Binder Mutations at the Surface of a Streptomyces DinB Family Protein

The target is a DinB family protein from Streptomyces.

Target sequence: MAPSLERPPFQADERTALIGWLDLQRQILRWKCEGLSEEDARRSVVPTSPAMTMAGLISHMRWVEHTWLEVLFLGGDETVNPAFGESEEDDDWRTDGVPLEQLLVDYESQCARSNEIVATASLDDTGRHPKYGDGEIDLRWMLIHLIEETGRHAGHADIVRELIDGSKGYY

Starting binder sequence: MRPKSLRQQLVDLVQFMDAEEAVRVGKEFAKENGVSPEDAKNWLRFAQRVAGGMGRFSISRLRRELEAE

In silico complex, binder last:
């Protein structure tokens, strides 16, 4: 069954619009994973970008949300996030055999945590990580960036899914 | 209208470069503006996160170029 995809209202305040657009991109990304076998989720179908599998895209977007909202915005512990690791093994695209079903659960959990963070702050509040842009970037900018990046990767997911089984984008 | 911070200026300067060029140009920018070498590395990591994505200015390529020092 396809997930419920709802566009934000045509007229809304800024917070509602930003959250609604981000949520739409999140749902599109998850929708591209529907009906996909665990084996196909790990298929590398772009030769020059072998880590850009459907599983890799879900893992990456979990950690991108964590990066922006838990680490950069709240000033939280970056060491739990593989995007901040210093070794070649640290890679937010790595899935280490974790099933796509679990990757989706982890992504949804991060999205829920992201929503909690956003709900408790003003759009004008700035990130407070001492190494990574303390006072530089406000939450409004971070949400717009998350919309942009999630949408771009949903487009990558469109192409990856089409190469796997001929299923075409969202229409 | 707020003027761009040095961090934002660095992002604008390096965001479309590959990692090798970004590190070279970014370190020159930092030196010219009195930024310590350690802060310059963190500012380049910040710039990579802001520029985002994959490609020539990727996390792994940046990590390798910073470690070559």
């Amino acid at each position: 069954m396809a997930p419920s995809l709802e566009r934000p209202p045509f007229q809304a305040d800024e917070r509602t619009a930003l959250i609604g657009w981000l949520d739409l991109q999140r749902q599109i990304l998850r929708w591209k994973c529907e009906g996909l076998s665990e084996e196909d989720a790990r298929r590398s179908v772009v030769p020059t970008s072998p880590a850009m599998t459907m599983a890799g895209l879900i893992s990456h977007m979990r950690w991108v949300e964590h990066t922006w909202l838990e680490v950069l915005f709240l000033g939280g512990d970056e060491t739990v996030n593989p995007a901040f690791g210093e070794s070649e093994e640290d890679d937010d695209w790595r899935t280490d055999g974790v099933p796509l079903e679990q990757l989706l659960v982890d992504y949804e959990s991060q999205c829920a945590r992201s929503n909690e963070i956003v709900a408790t702050a003003s759009l004008d509040d700035t990130g407070r990580h001492p190494k990574y842009g303390d006072g530089e970037i406000d939450l409004r900018w971070m949400l717009i960036h998350l919309i942009e990046e999630t949408g771009r990767h949903a487009g990558h997911a469109d192409i990856v899914r089409e190469l796997i089984d001929g299923s075409k984008g969202y229409y | 209208m707020r003027p761009k911070s040095l961090r934002q200026q660095l992002v604008d300067l390096v965001q479309f470069m590959d990692a090798e060029e970004a590190v070279r140009v970014g370190k020159e920018f930092a030196k010219e503006n009195g930024v310590s070498p350690e802060d310059a590395k963190n500012w380049l990591r910040f710039a990579q996160r802001v520029a985002g994505g994959m490609g020539r200015f990727s996390i792994s390529r940046l990590r390798r170029e910073l470690e070559a020092e």

All structures and binding outcomes here are computed predictions, unsupported by any experiment.

1. What do R45E and I59N do together? In the starting binder, Arg45 in helix 3 rests against target Tyr132, and Ile59 in helix 4 grazes target Ala83. Result: Computed binding is about the same, so the starting design remains the running best. Glu45 hydrogen-bonds to target Tyr132, Asn59 stays marginal, and the binder shifts position. The mutations could each be neutral or could offset one another.

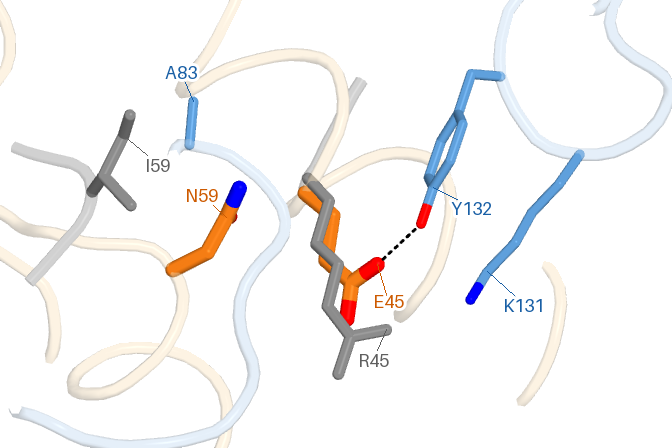
R45E and I59N near target Ala83, Lys131 and Tyr132, with old side chains in gray, new ones in orange and target residues in blue. In every panel, a dashed line is a polar contact in that particular model; only those that persist from model to model count as bonds in the text.

2. How does F46L fare? Binder Phe46, in helix 3, lies against target Tyr132, Gly133, Glu136 and Ile137. Result: The mutation is expected to enhance affinity and is carried forward. Leu46 keeps only the Ile137 contact, but the binder resettles, bringing its Asn42 to target Tyr132, Arg45 to the backbone of target Phe84, and Arg49 to target Thr67. The smaller side chain may let the whole helix seat better.

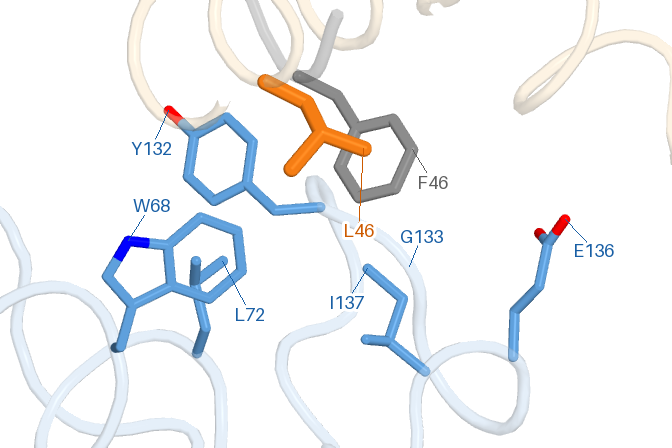
F46L with target Trp68, Tyr132, Gly133, Glu136 and Ile137.

3. What is the effect of S60R? Binder Ser60, in helix 4, only brushes target Glu86 and Glu88. Result: Predicted affinity hardly moves, and the mutation is left out. Arg60 makes only glancing contact with target Ser87 and Glu88. Placing a positive charge near acidic residues does not by itself produce a salt bridge.

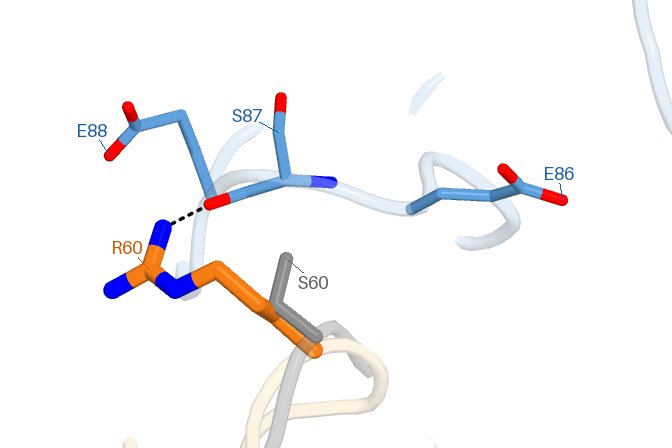
S60R beside target Glu86, Ser87 and Glu88.

4. What happens with F57M? Binder Phe57 sits in the loop between helices 3 and 4 and has no lasting contact with the target. Result: Computed binding goes up, and this mutant becomes the running best. Met57 has no lasting contact either, so any effect is probably indirect, perhaps through the shape of the loop. Elsewhere, binder Arg49 and Arg63 gain hydrogen bonds to the backbones of target Ala83 and Gly85, respectively, while Arg49 loses a salt bridge to target Asp92.

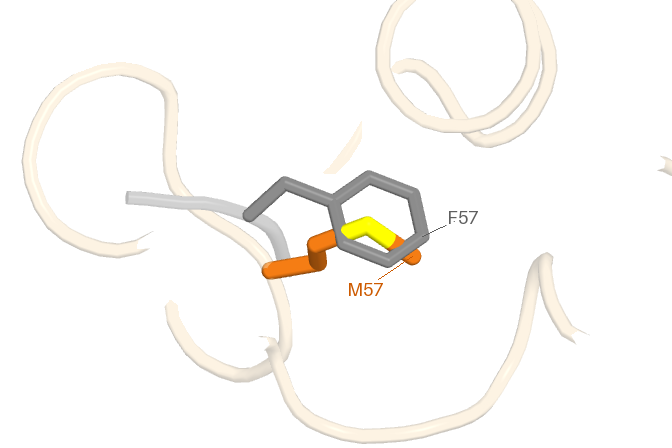
F57M, with the old binder laid onto the new pose and no target residue near enough to draw.

5. What does M54I do in the same loop? Binder Met54 touches target Ala51 and Trp93. Result: The mutation is computed to be roughly neutral, and methionine stays. The shorter, branched Ile54 has no consistent partner on the target. The contacts do not explain why that loss costs so little.

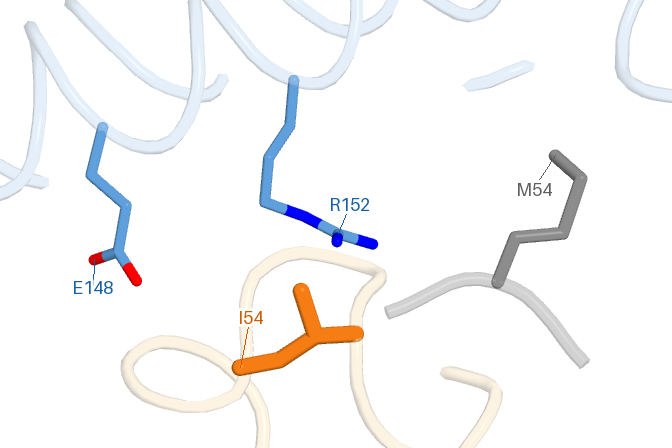
M54I with target Glu148 and Arg152, the old binder overlaid on the new pose.

6. How does the interface respond to R7Y? Binder Arg7, in helix 1, lies against target Gly133 and Glu136 and forms a salt bridge with the latter. Result: Computed binding goes down sharply, so arginine is retained. Tyr7 touches both residues and target Ile137, but cannot pair with the glutamate's charge. Binder Leu46 also loses Ile137. The missing salt bridge is a likely cause, possibly compounded by the bulky ring.

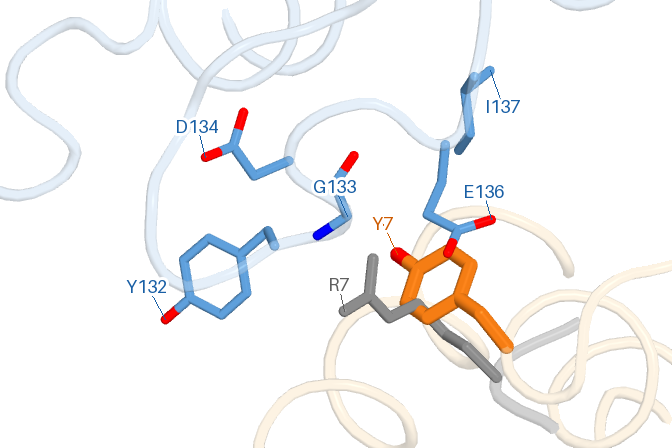
R7Y among target Gly133, Glu136 and Ile137.

7. What comes of V50M? Binder Val50, in helix 3, nestles against target Trp68 and Trp141. Result: This mutation is expected to reduce affinity and is dropped. Met50 reaches both tryptophans, but the binder's hydrogen bonds to the backbones of target Ala83 and Gly85 give way to contacts with target Glu86. The longer side chain may fit this aromatic patch only by displacing neighboring parts of the binder.

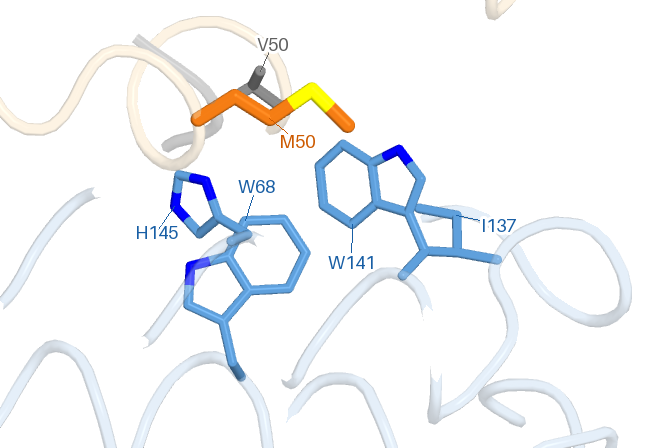
V50M with target Trp68, Ile137, Trp141 and His145.

8. What happens with R49T? Binder Arg49, in helix 3, stretches across target Thr67, Trp68, Ala83 and Phe84 and hydrogen-bonds to the Ala83 backbone. Result: Little changes in computed binding, and the running best stands. Thr49 touches only Trp68. Arginine's many contacts may be worth little overall because partly burying its charge carries a cost.

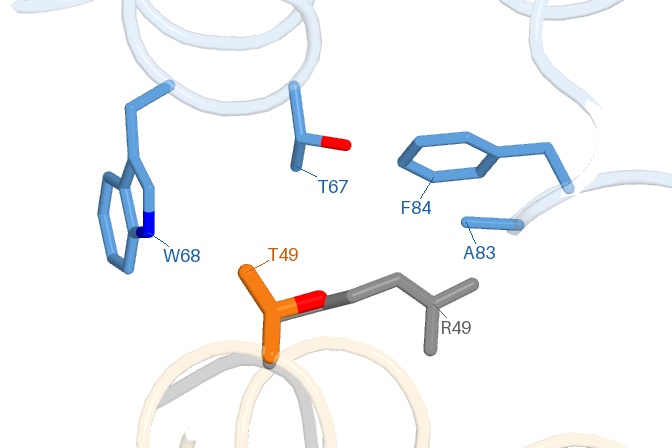
R49T facing target Thr67, Trp68, Ala83 and Phe84.

9. And what about R49L? It replaces the same binder arginine, with its contacts to target Thr67, Trp68, Ala83 and Phe84. Result: Leucine is computed to be favorable and joins the running best. Leu49 sits against target Thr67 and Phe84. The binder's loop backbone gains hydrogen bonds, from Gly52 to target His60 and from Gly55 and Arg56 to target Asp90. Leucine plausibly suits this largely nonpolar patch, offering more reach than threonine without arginine's charge.

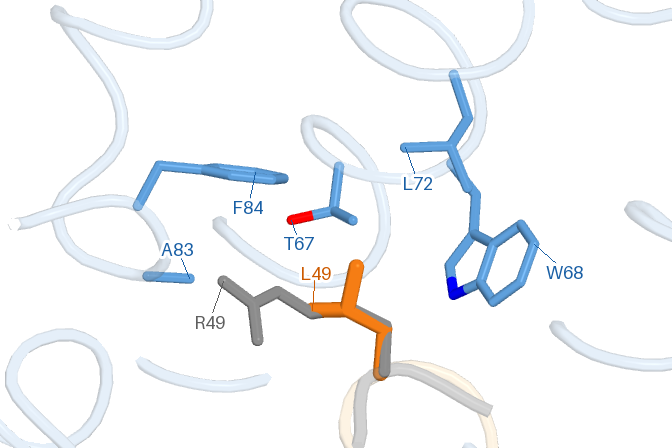
R49L with target Thr67, Trp68, Leu72, Ala83 and Phe84.

10. What does I59P do? Binder Ile59, early in helix 4, now touches target Phe84 and Glu86 and shares a backbone-to-backbone hydrogen bond with Glu86. Result: Computed binding goes down, and the mutant is set aside. Pro59 merely grazes target Ala83. The binder shifts, losing hydrogen bonds from its backbone to target His60, Arg152 and His153. Proline restricts the backbone and lacks an amide hydrogen, which may unsettle the pose in this particular sequence.

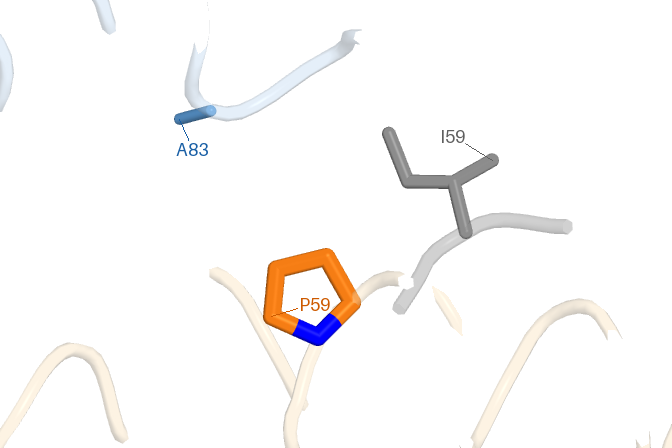
I59P near target Ala83, with the old binder superimposed on the new pose.

11. How does R7H compare? Binder Arg7 contacts target Gly133 and pairs with the charge of target Glu136. Result: Histidine is computed to be unfavorable and is not adopted. His7 touches Glu136 and hydrogen-bonds to it, while binder Leu46 trades target Ile137 for Trp68. Histidine is shorter and mostly uncharged, so, like tyrosine, it probably cannot make up for the salt bridge.

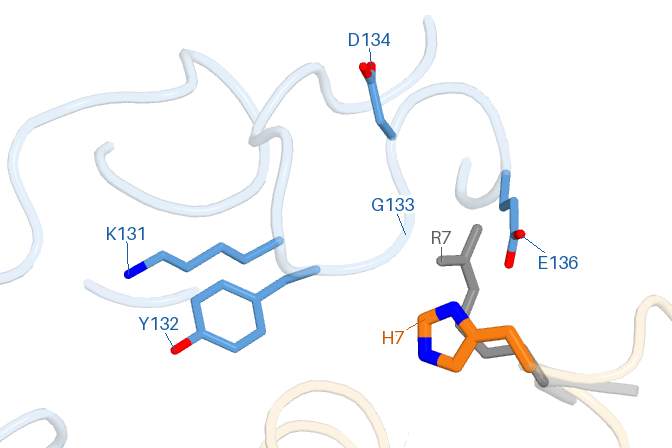
R7H beside target Gly133, Asp134 and Glu136.

12. What follows from R63V? Binder Arg63, in helix 4, forms a salt bridge with target Glu86. Result: The mutation is expected to reduce affinity, leaving the running best unchanged. Val63 makes no sustained contact, and binder Ser58 and Ile59 come away from target Ser87 and Phe84, respectively. Removing the positive charge may loosen the hold on this acidic target loop, and valine is also less suited to a helix.

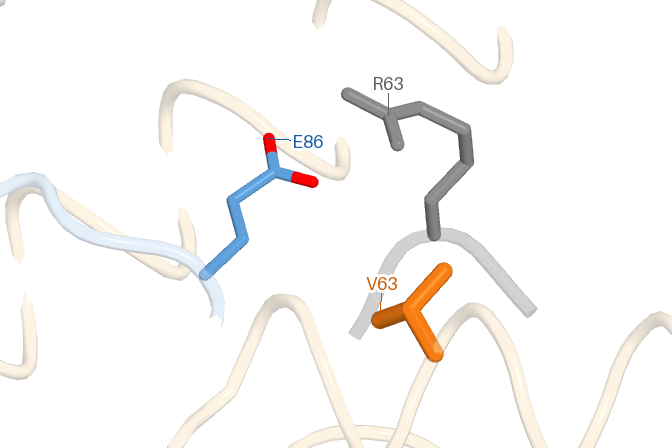
R63V and target Glu86.

13. What happens when R45I is paired with I59P? Binder Arg45 leans on target Tyr132 and hydrogen-bonds to the backbone of target Ala83. Binder Ile59 touches target Phe84 and Glu86, with a backbone hydrogen bond to the latter. Result: Computed binding goes up, and both mutations are carried forward. Ile45 lies against Tyr132 and Pro59 against Glu86. Binder Asn42 also reaches Tyr132, and binder Arg56 bonds to the backbone of target Pro82. Proline's effect appears to depend on context, given mutant 10, but without R45I alone the credit cannot be divided.

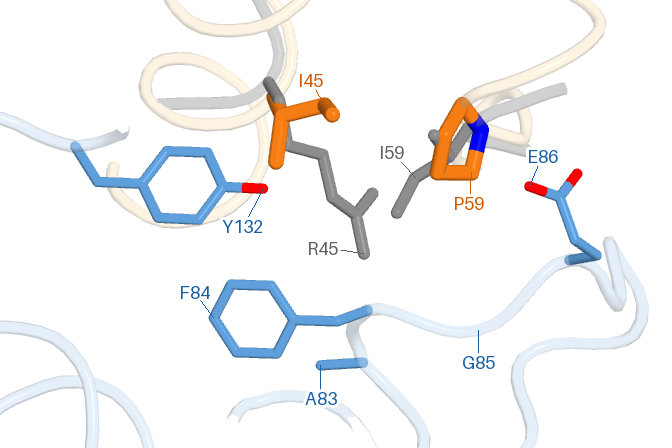
R45I and I59P with target Ala83, Phe84, Glu86 and Tyr132.

14. What do S5E and Q8H do together? Binder Ser5, just before helix 1, hydrogen-bonds to target Glu136, which binder Gln8 in that helix only skims. Result: The pair is computed to be strongly unfavorable and is discarded. Neither new residue keeps a stable target contact, and binder Gly52 loses its bond to target His60. Repulsion between Glu5 and target Glu136 is a plausible cause, although neither mutation is tested separately.

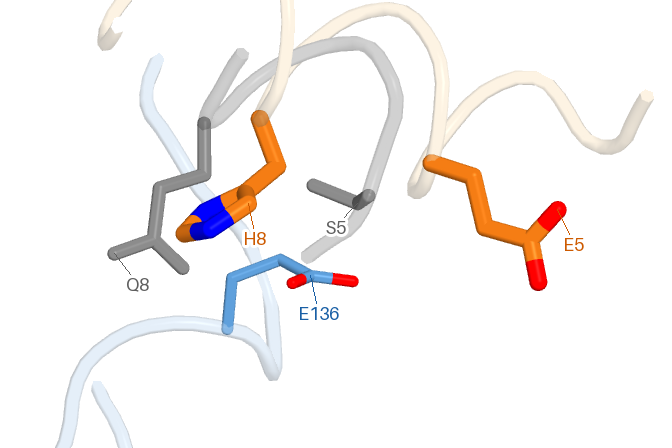
S5E and Q8H near target Glu136.

15. How does P59R fare? Binder Pro59 rests against target Glu86. Result: Arginine is expected to reduce affinity, so proline stays. Arg59 forms salt bridges with target Glu78 and Glu86 and hydrogen-bonds to the nearby target backbone, but it also approaches the positive charge of target Lys131. Binder Arg56 loses its bonds to target Pro82 and Gly85. Repulsion and the rearranged loop contacts may outweigh the gains.

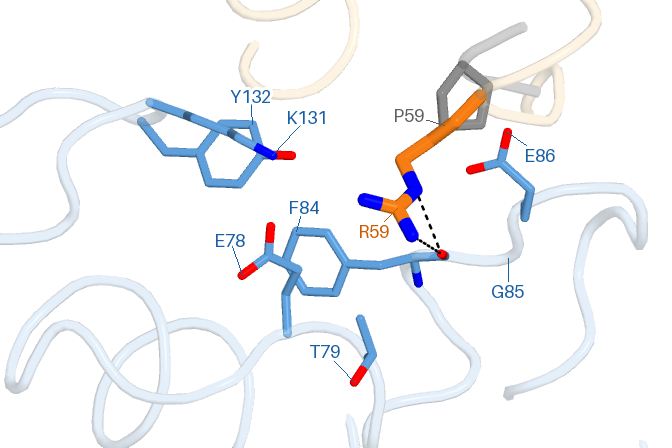
P59R among target Glu78, Phe84, Gly85, Glu86 and Lys131.

16. What is the effect of L46P with L49Q? In helix 3, binder Leu46 contacts target Trp68 and Ile137, and binder Leu49 contacts target Thr67 and Phe84. Result: Computed binding goes down steeply, and neither mutation is kept. Pro46 instead touches target Leu72 and Tyr132, while Gln49 hydrogen-bonds to Thr67 and touches target Ala83. Binder Arg7 loses its salt bridge to target Glu136. Proline may distort the helix and glutamine may weaken nonpolar packing, but their shares are unknown.

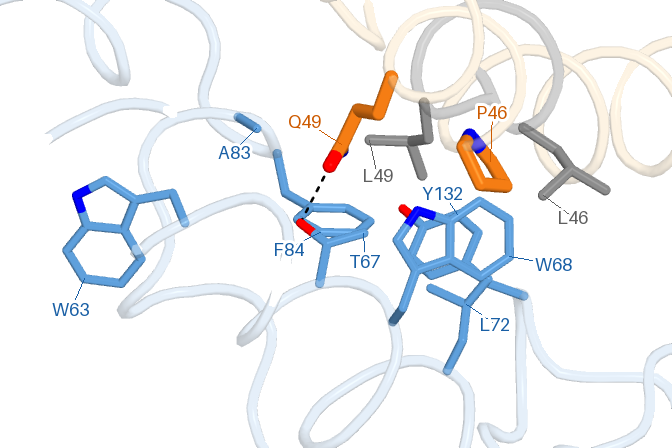
L46P and L49Q with target Thr67, Trp68, Leu72, Ala83, Phe84 and Tyr132.

17. What does L49P do? Binder Leu49 lies against target Thr67 and Phe84. Result: The mutation is expected to reduce affinity greatly, and leucine remains. Pro49 has no lasting target contact. Binder Val50 leaves target Trp141, and the backbones of binder Ala51 and Gly52 lose their bonds to target Arg152 and His60. Since threonine is tolerated here in an earlier background, disruption of helix 3 seems a likelier cause than the smaller side chain alone.

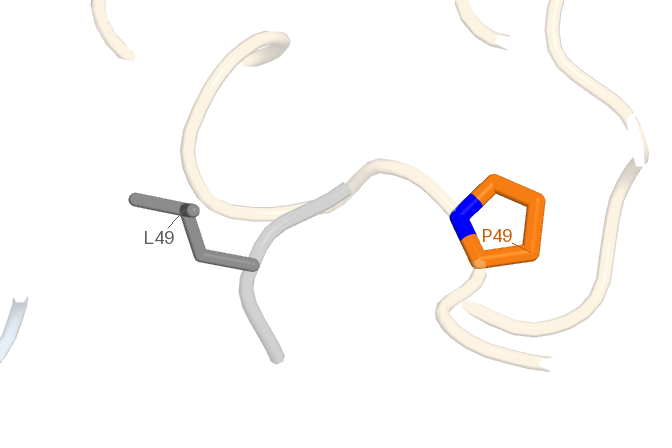
L49P, with the old binder placed on the new pose and no target residue close enough to show.

The best design overall is mutant 13, which carries R45I, F46L, R49L, F57M and I59P. Its computed binding is far better than that of the starting design, and its interface is predicted with confidence.

Final binder sequence: MRPKSLRQQLVDLVQFMDAEEAVRVGKEFAKENGVSPEDAKNWLILAQLVAGGMGRMSPSRLRRELEAE

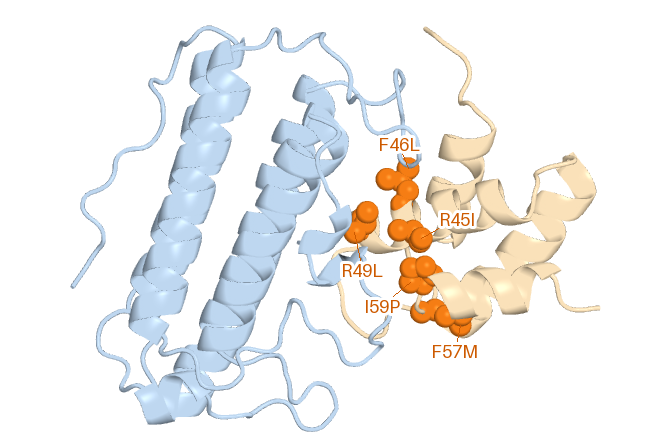
The whole final complex, with the target in pale blue, the binder in pale orange and side chains that differ from the start as orange spheres.

What does this target want from a binder? The predictions favor an intact helix 3 with moderately sized aliphatic side chains: Ile45 on target Tyr132, Leu46 on target Trp68 and Ile137, Leu49 on target Thr67 and Phe84, and Val50 on target Trp68 and Trp141. Beside this nonpolar face, they favor binder Ser5 and Arg7, which offer target Glu136 a hydrogen bond and a positive charge.

In the final model, the backbone of binder residues 51 to 55 hydrogen-bonds to target His60, Asp90, Trp93, Arg152 and His153. Binder Arg56 holds the target backbone around Ala83, and binder Ser58, Ser60 and Arg61 supply polar partners for target Glu86 and Glu88. The predictions also prefer methionine to phenylalanine at binder position 57 and arginine to valine at 63, while Pro59 is favored only in the company of Ile45.

The predictions argue against larger side chains at binder positions 46 and 50, proline within helix 3, loss of the charge at position 7, and arginine at 59 near target Lys131. An acidic residue facing target Glu136 is probably also best avoided.